Client: Which surface of the target does this antibody Fv cover?

Consultant: It covers a strand face, part of a helix and nearby loops, including the C-terminal tail, of a bacterial DUF4258 domain-containing protein.

Client: Here is the target sequence: MKVTRYFEATRQRPDRSAIQDEWIQRVVRHPTAEVVQSDGRIRRWAPIVEAEGRYLRVVLLDDGETVHNAFFDRGFTP

And the starting binder: VH: QITLKESGPTLVKPTQTLTLTCTVSGFSLTRAHIHWIRQPPGKALEWLGVIYYDGDKDYNAAFMSRLTITKDNSKNQVVLTMNNMDPVDTATYYCARLPGNYPNGVYWGQGTLVTVSS VL: DIQMTQSPSSLSASVGDRVTITCKASQDVDDQLAWYQQKPGKAPKLLIYDASSRATGVPDRFSGSGYGTDFTFTISSLQPEDIATYFCQQYLDDAYTFGQGTKLEIK

Predicted starting complex, target first:
Amino acid sequence: MKVTRYFEATRQRPDRSAIQDEWIQRVVRHPTAEVVQSDGRIRRWAPIVEAEGRYLRVVLLDDGETVHNAFFDRGFTP
Amino acid sequence: QITLKESGPTLVKPTQTLTLTCTVSGFSLTRAHIHWIRQPPGKALEWLGVIYYDGDKDYNAAFMSRLTITKDNSKNQVVLTMNNMDPVDTATYYCARLPGNYPNGVYWGQGTLVTVSS
Amino acid sequence: DIQMTQSPSSLSASVGDRVTITCKASQDVDDQLAWYQQKPGKAPKLLIYDASSRATGVPDRFSGSGYGTDFTFTISSLQPEDIATYFCQQYLDDAYTFGQGTKLEIK
């Protein structure tokens, strides 16, 4: 899994440290929703059954593969 | 076409319970989260809580002991209940859709001033 | 809860000036930050969402930038109708907190 330095730095936070790489890869491969930002970065969401069905947002760079951020996004509306 | 409107009493006595209703139009409460925000005169906005599209809720910890948010999707109504009102709770109260997963997102009610005094 | 700290708390500037307001988050909020304009007696009006995107109908003189914890809001050339209080607001966390506001006055 390709990641940015920003992602590596932020994943040690208490609110981010429980997010599994496998969940991130699952969201990247099988999103239930996607938005392309004005700067070309990509937002993908999917529910994570292991995390009580919470929606995980993954932010990708414009290459579609490098993970920049991942966090549970309660503001998402399916 | 999307609107939110707060209604309820404008004057409440100390210790009484405030009940405010947010009536929405132009969208379904099953597809949006509704937030309550207040603003004491001349002061900053304070987020009170949210009721999510699915009926789950989150509250500001400072208010959670006396705050309840409920909704009736079929009536297009979201209800704020705040117990044990005090003069420091005097504020304009807003219901709103706040930013989320876009695209059509942000709408505020016009607000209603609630004064708490004897 | 994620705390939002705005600077300055008040600002006085002349028509045509470039105005800059900053907002700092106590935790990383990605780009989940909005800027609002509020005039006396009115509800806040959204100007900027996702840190840098202008809301529909917002003039080009308003812009935002930042990512993570440090955010900047700019008015490139201040107009008389821009007298207002400006707020930042994060919407990453479930507590949806606001900055304390910046009162902008015209000299």

Consultant: Numbering runs sequentially along each chain, without an antibody scheme. All structures and binding outcomes here are computed, not measured.

Client: The first round makes light-chain S53T and D93G. Ser53 grazes target Ser38, and Asp93 has no stable contact. How does the interaction change?

Consultant: It is predicted to be enhanced, making this the current lead. Both positions stay peripheral, so their contacts don't explain the gain. Elsewhere, heavy-chain Asn101 and light-chain Tyr67 gain hydrogen bonds to target Thr77 and Asn69, respectively.

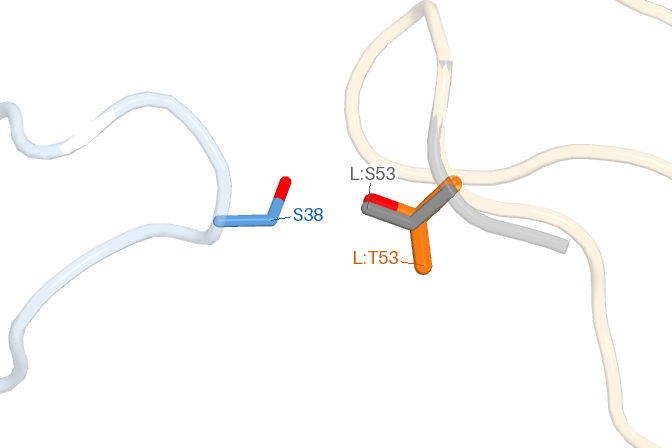
Light-chain S53T beside target Ser38, with the old side chain gray, the new one orange and the target blue. The close-ups each come from a single predicted structure, whose polar contacts are dashed; some don't hold up in repeat predictions, and the text doesn't count them.

Client: Heavy-chain Asn104 brushes target Thr77. How would N104D change engagement?

Consultant: It strengthens predicted engagement and is carried forward. Asp104 makes no lasting contact, though its negative charge may suit this arginine-rich surface from a distance.

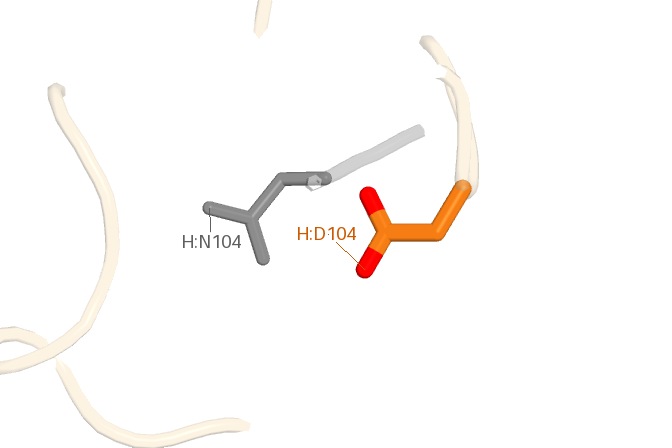
Heavy-chain N104D, with the old binder overlaid on the new pose and no target residue near enough to draw.

Client: Heavy-chain Tyr52 rests against target Arg74; light-chain Asp30 hydrogen-bonds to target Asn69 and touches Phe71. With Y52W and D30V, does the binder hold on differently?

Consultant: Yes, its predicted hold loosens, so the current lead stays. Trp52 still meets Arg74 and Val30 meets Phe71, but the Asn69 bond disappears. That loss may matter, though either mutation could be responsible.

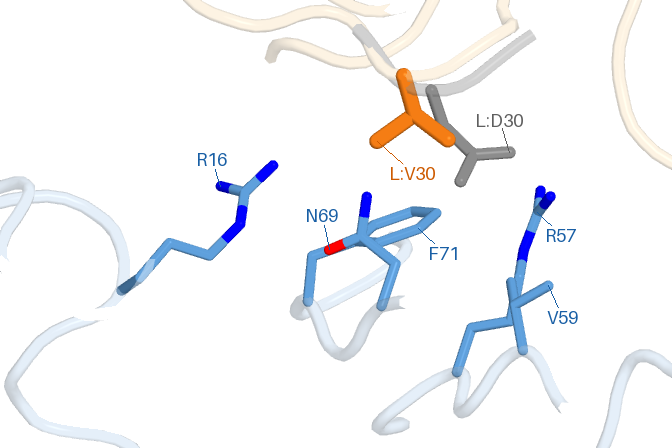
Light-chain D30V near target Arg57, Asn69 and Phe71.

Client: Light-chain Tyr96 just reaches target Gly75. How does Y96K alter the interaction?

Consultant: The modelled interaction is about the same, and the mutation isn't kept. Lys96 finds no steady partner, suggesting this position contributes little.

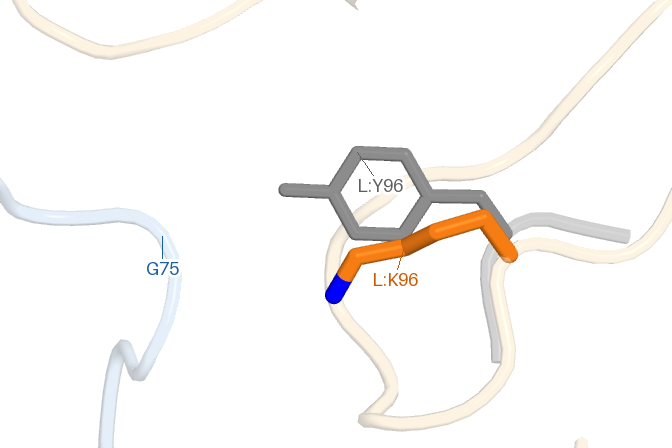
Light-chain Y96K with target Gly75.

Client: Next come light-chain Q27D and D28M. Gln27 skims target Arg13 and Asp15; Asp28 pairs with target Arg16 and hydrogen-bonds to Tyr6 and Asn69. What happens to engagement?

Consultant: It is predicted to weaken, so neither is kept. Asp27 gains a salt bridge to Arg13, and Met28 lies against Tyr6 and Arg13. Losing Asp28's polar network probably outweighs this, even though light-chain Asp30 picks up Tyr6 and Arg16.

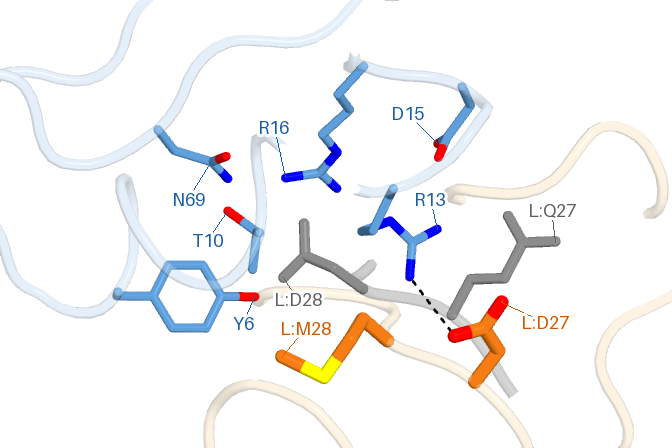
Light-chain Q27D and D28M near target Tyr6, Arg13 and Arg16.

Client: Heavy-chain Asn101 leans on target Trp45. Does N101R change the hold?

Consultant: Yes, the binder is expected to lose some grip, so Asn101 stays. Arg101 touches both Trp45 and target Phe76, but a bulky cation may be unwelcome among the target's arginines.

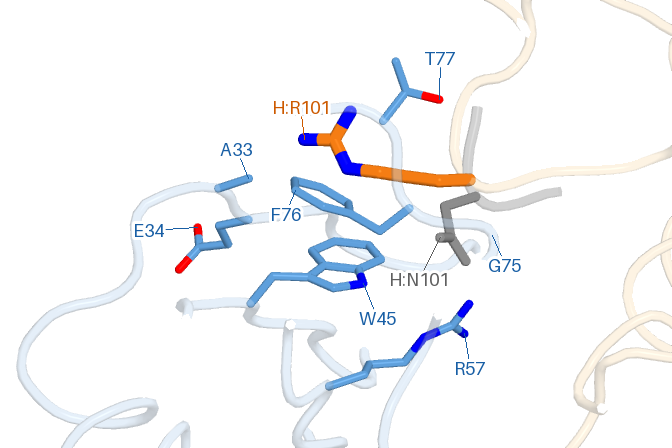
Heavy-chain N101R near target Trp45, Arg57 and Phe76.

Client: How do heavy-chain Y52R and light-chain D30V alter the interaction? The old residues meet target Arg74, and Asn69 and Phe71, respectively.

Consultant: The predicted interaction is greatly diminished, and the current lead stands. Val30 again lacks the Asn69 bond. Arg52 bonds to Arg74's backbone but brings like charges together, and heavy-chain Asp54 loses its bridge to Arg74. D30V costs less alongside Y52W, so repulsion plausibly explains the extra damage.

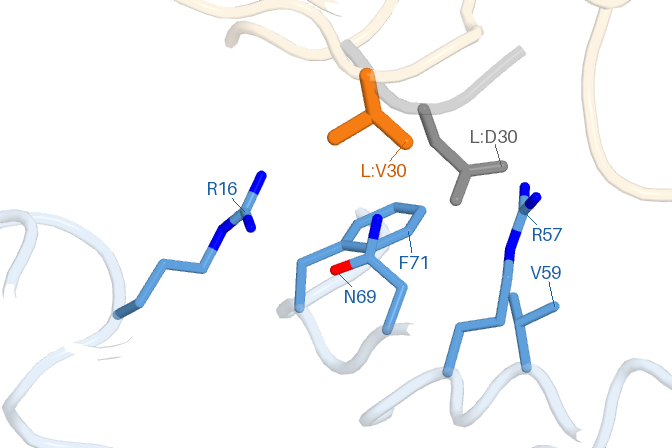
Light-chain D30V beside target Val59, Asn69 and Phe71.

Client: Heavy-chain His33 hydrogen-bonds to target Thr77 and Gly75's backbone, while light-chain Leu92 sits against target Phe71. How would H33I with L92I change engagement?

Consultant: Computed engagement weakens sharply, and both are dropped. The isoleucines keep those neighbors, but Ile33 cannot form histidine's hydrogen bonds. That seems the likelier cause, although it isn't isolated.

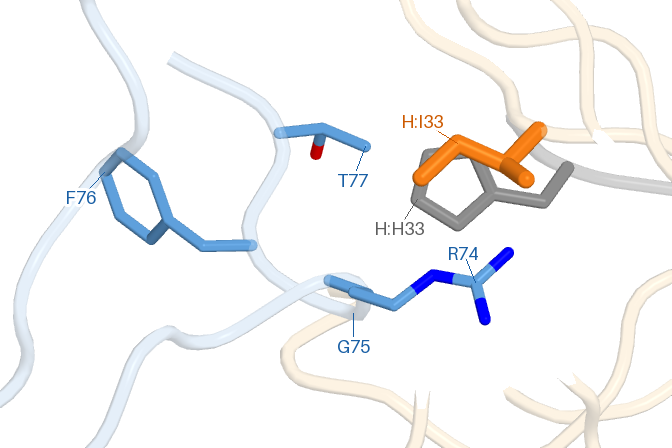
Heavy-chain H33I with target Arg74, Gly75, Phe76 and Thr77.

Client: Light-chain Gln32 hydrogen-bonds to target Arg57, and light-chain Asp94 grazes target Arg74. Does the hold differ with Q32D and D94L?

Consultant: Yes, this variant is predicted to hold on better and becomes the current lead. Asp32 forms salt bridges with target Arg43 and Arg57, and light-chain Asp30 now pairs with Arg57 too. Leu94 has no stable contact, so the charge pairing is the likelier explanation, though both changed together.

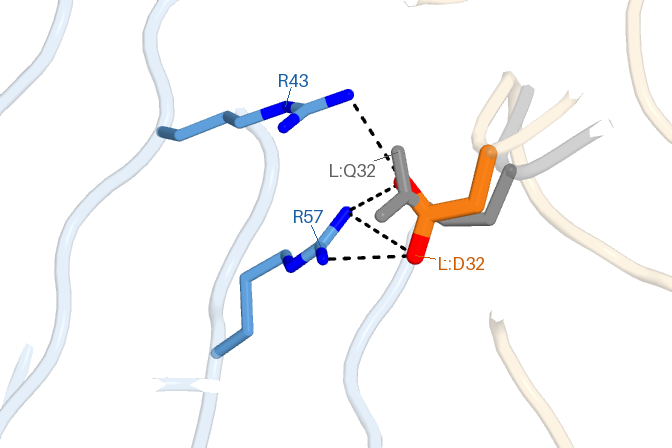
Light-chain Q32D with target Arg43 and Arg57.

Client: Light-chain D32P and L92E replace the residues meeting those two arginines and target Phe71. How does the interaction respond?

Consultant: It is predicted to diminish greatly, so neither is adopted. No reliable pose emerges to show contacts. Proline removes a charge and constrains the loop, while glutamate puts charge by an aromatic ring; either could hurt.

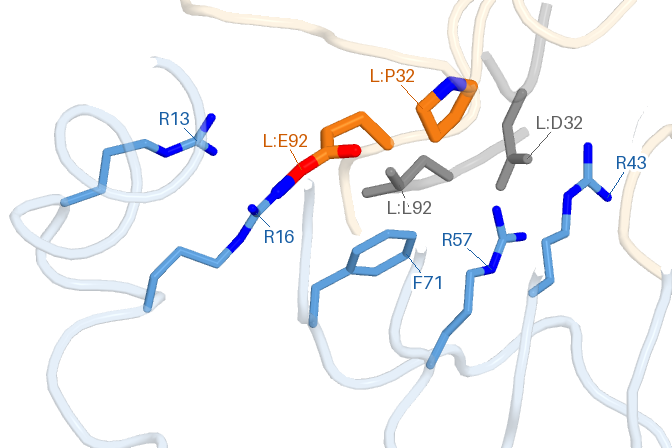
Light-chain D32P and L92E with target Arg43, Arg57 and Phe71.

Client: Heavy-chain Tyr53 covers target Thr77 and Pro78; light-chain Asp31 bonds to target Gln37 and pairs with Arg41 and Arg43. How would Y53W and D31M affect engagement?

Consultant: They leave predicted engagement roughly unchanged, and the current lead stays. Trp53 covers the same residues. Met31 trades the polar bonds for packing against target Gln37 and Asp39, while light-chain Ser52 gains a hydrogen bond to target Ser38. Either those bridges are dispensable or the gains offset them.

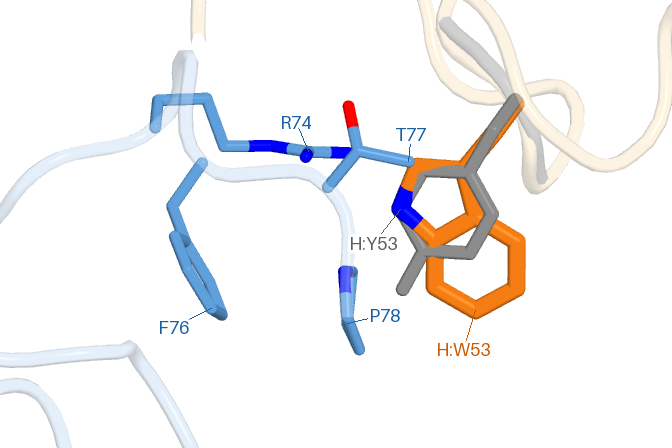
Heavy-chain Y53W near target Thr77 and Pro78.

Client: Does the binder hold differently with heavy-chain Y52Q and light-chain D30L? Tyr52 meets target Arg74, and Asp30 meets target Arg57, Asn69 and Phe71.

Consultant: Yes, its expected hold is far weaker, and the pair is discarded. Its placement is uncertain, but losing an aromatic surface and a charge partner could each contribute.

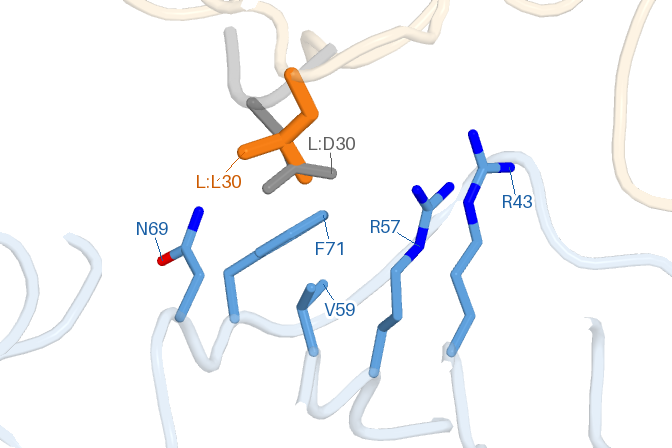
Light-chain D30L with target Arg57, Asn69 and Phe71.

Client: Light-chain Asp32 bridges target Arg43 and Arg57. How does D32G alone alter the interaction?

Consultant: The modelled interaction is greatly diminished, so Asp32 stays. Glycine makes no steady contact. This single mutation supports the importance of the aspartate's bridges, though added loop flexibility may also count.

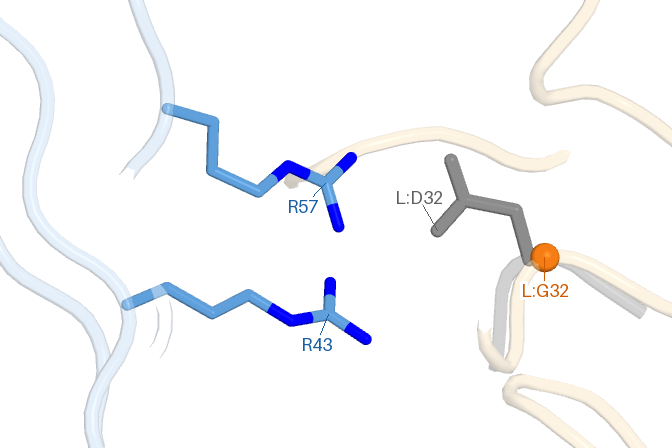
Light-chain D32G with target Arg43 and Arg57.

Client: What about engagement with light-chain D32Q and L92E, where Asp32 meets those arginines and Leu92 meets target Phe71?

Consultant: It is predicted to weaken severely, with no dependable pose, and neither is kept. Earlier leads tolerate Gln32, so I suspect glutamate beside Phe71 adds to the cost of removing Asp32.

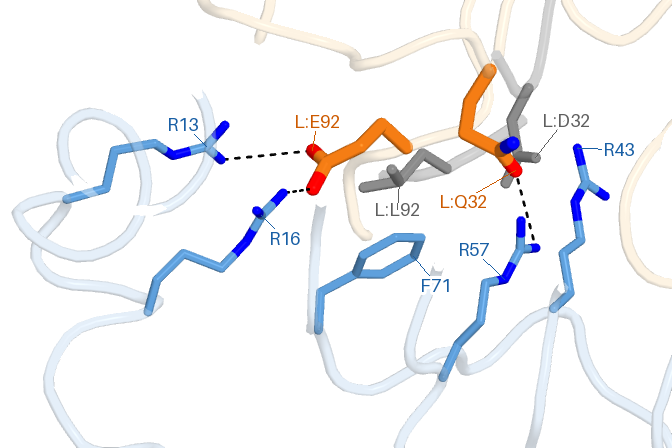
Light-chain D32Q and L92E with target Arg43, Arg57 and Phe71.

Client: Heavy-chain His33 bonds to target Gly75 and Thr77, and light-chain Asp30 to target Arg57 and Asn69. Do H33M and D30W change the hold?

Consultant: Yes, much of the predicted hold goes, so the current lead remains. The complex is too uncertain to read, but both mutations replace polar anchors with largely hydrophobic side chains, a plausible cause.

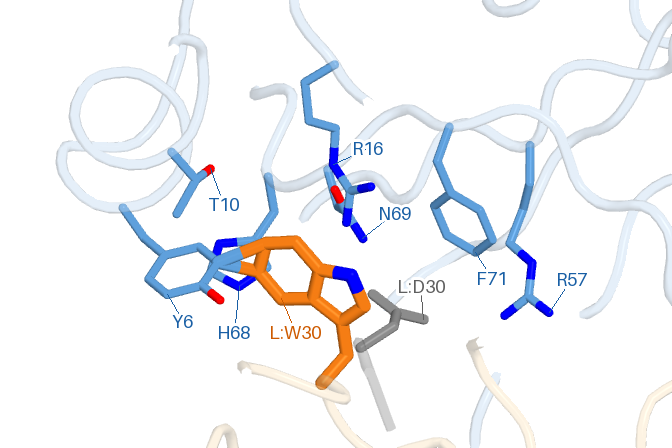
Light-chain D30W with target Arg57, His68, Asn69 and Phe71.

Client: Light-chain Asp50 forms a salt bridge with target Arg43. What does D50K do to the interaction?

Consultant: The computed interaction is much diminished, and Asp50 is retained. Lys50 still touches Arg43, but the reversal presumably turns attraction into repulsion.

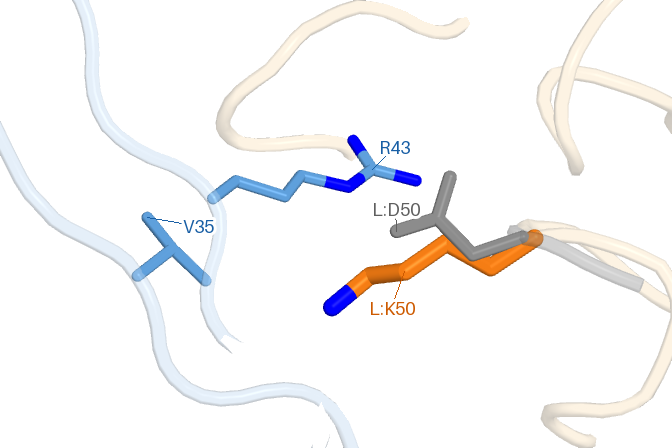
Light-chain D50K with target Val35 and Arg43.

Client: Heavy-chain Arg31 brushes target Thr77, while light-chain Asp30 contacts target Arg57, Asn69 and Phe71. How would R31H with D30W change engagement?

Consultant: Predicted engagement falls steeply, and both are left out. There is no trustworthy pose. Arg31's marginal contact points toward the bulky, uncharged Trp30, although D30W never appears alone.

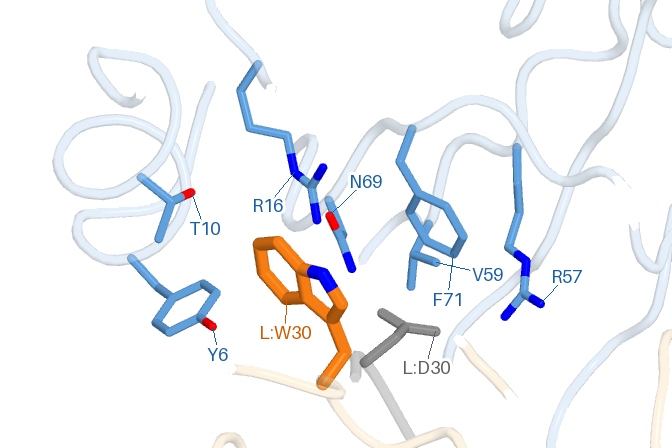
Light-chain D30W with target Arg57, Val59, Asn69 and Phe71.

Client: Which design comes out best overall?

Consultant: The one carrying heavy-chain N104D and light-chain Q32D, S53T, D93G and D94L. It has a confidently modelled interface and is predicted to bind far better than the start.

Its sequence is: VH: QITLKESGPTLVKPTQTLTLTCTVSGFSLTRAHIHWIRQPPGKALEWLGVIYYDGDKDYNAAFMSRLTITKDNSKNQVVLTMNNMDPVDTATYYCARLPGNYPDGVYWGQGTLVTVSS VL: DIQMTQSPSSLSASVGDRVTITCKASQDVDDDLAWYQQKPGKAPKLLIYDASTRATGVPDRFSGSGYGTDFTFTISSLQPEDIATYFCQQYLGLAYTFGQGTKLEIK

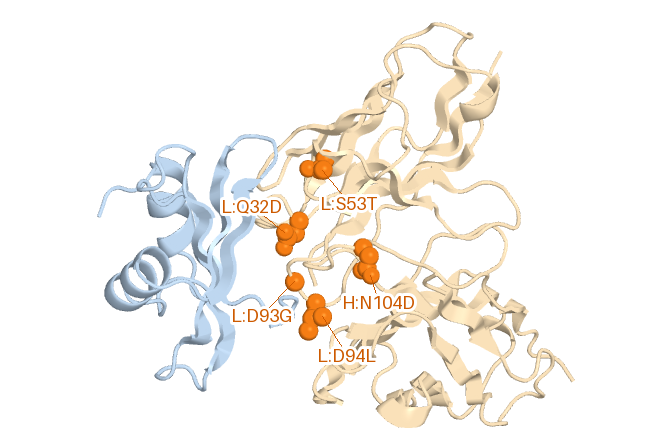
The whole final complex, with the target pale blue, the binder pale orange and side chains that differ from the start as orange spheres.

Client: So what does this target want from a binder?

Consultant: The predictions favor aspartates facing its arginines. The clearest cases are light-chain Asp32, between target Arg43 and Arg57, and light-chain Asp50, at Arg43. Paired mutations also support light-chain Asp28 and Asp30, which combine salt bridges with hydrogen bonds to target Asn69. Light-chain Leu92 supplies a nonpolar partner for target Phe71.

Along the target's tail, the models favor hydrogen bonding from heavy-chain His33 and aromatic packing from heavy-chain Tyr52 and Tyr53, with heavy-chain Asp54 and Asp56 pairing with target Arg74. Light-chain positions 31 and 96 look more tolerant, and heavy-chain 53 appears to accept tryptophan.

The predictions argue against positive charge at light-chain 50 or heavy-chain 52 and 101. More tentatively, they disfavor glutamate at light-chain 92 and hydrophobic replacements for the polar anchors at light-chain 28 and 30 and heavy-chain 33.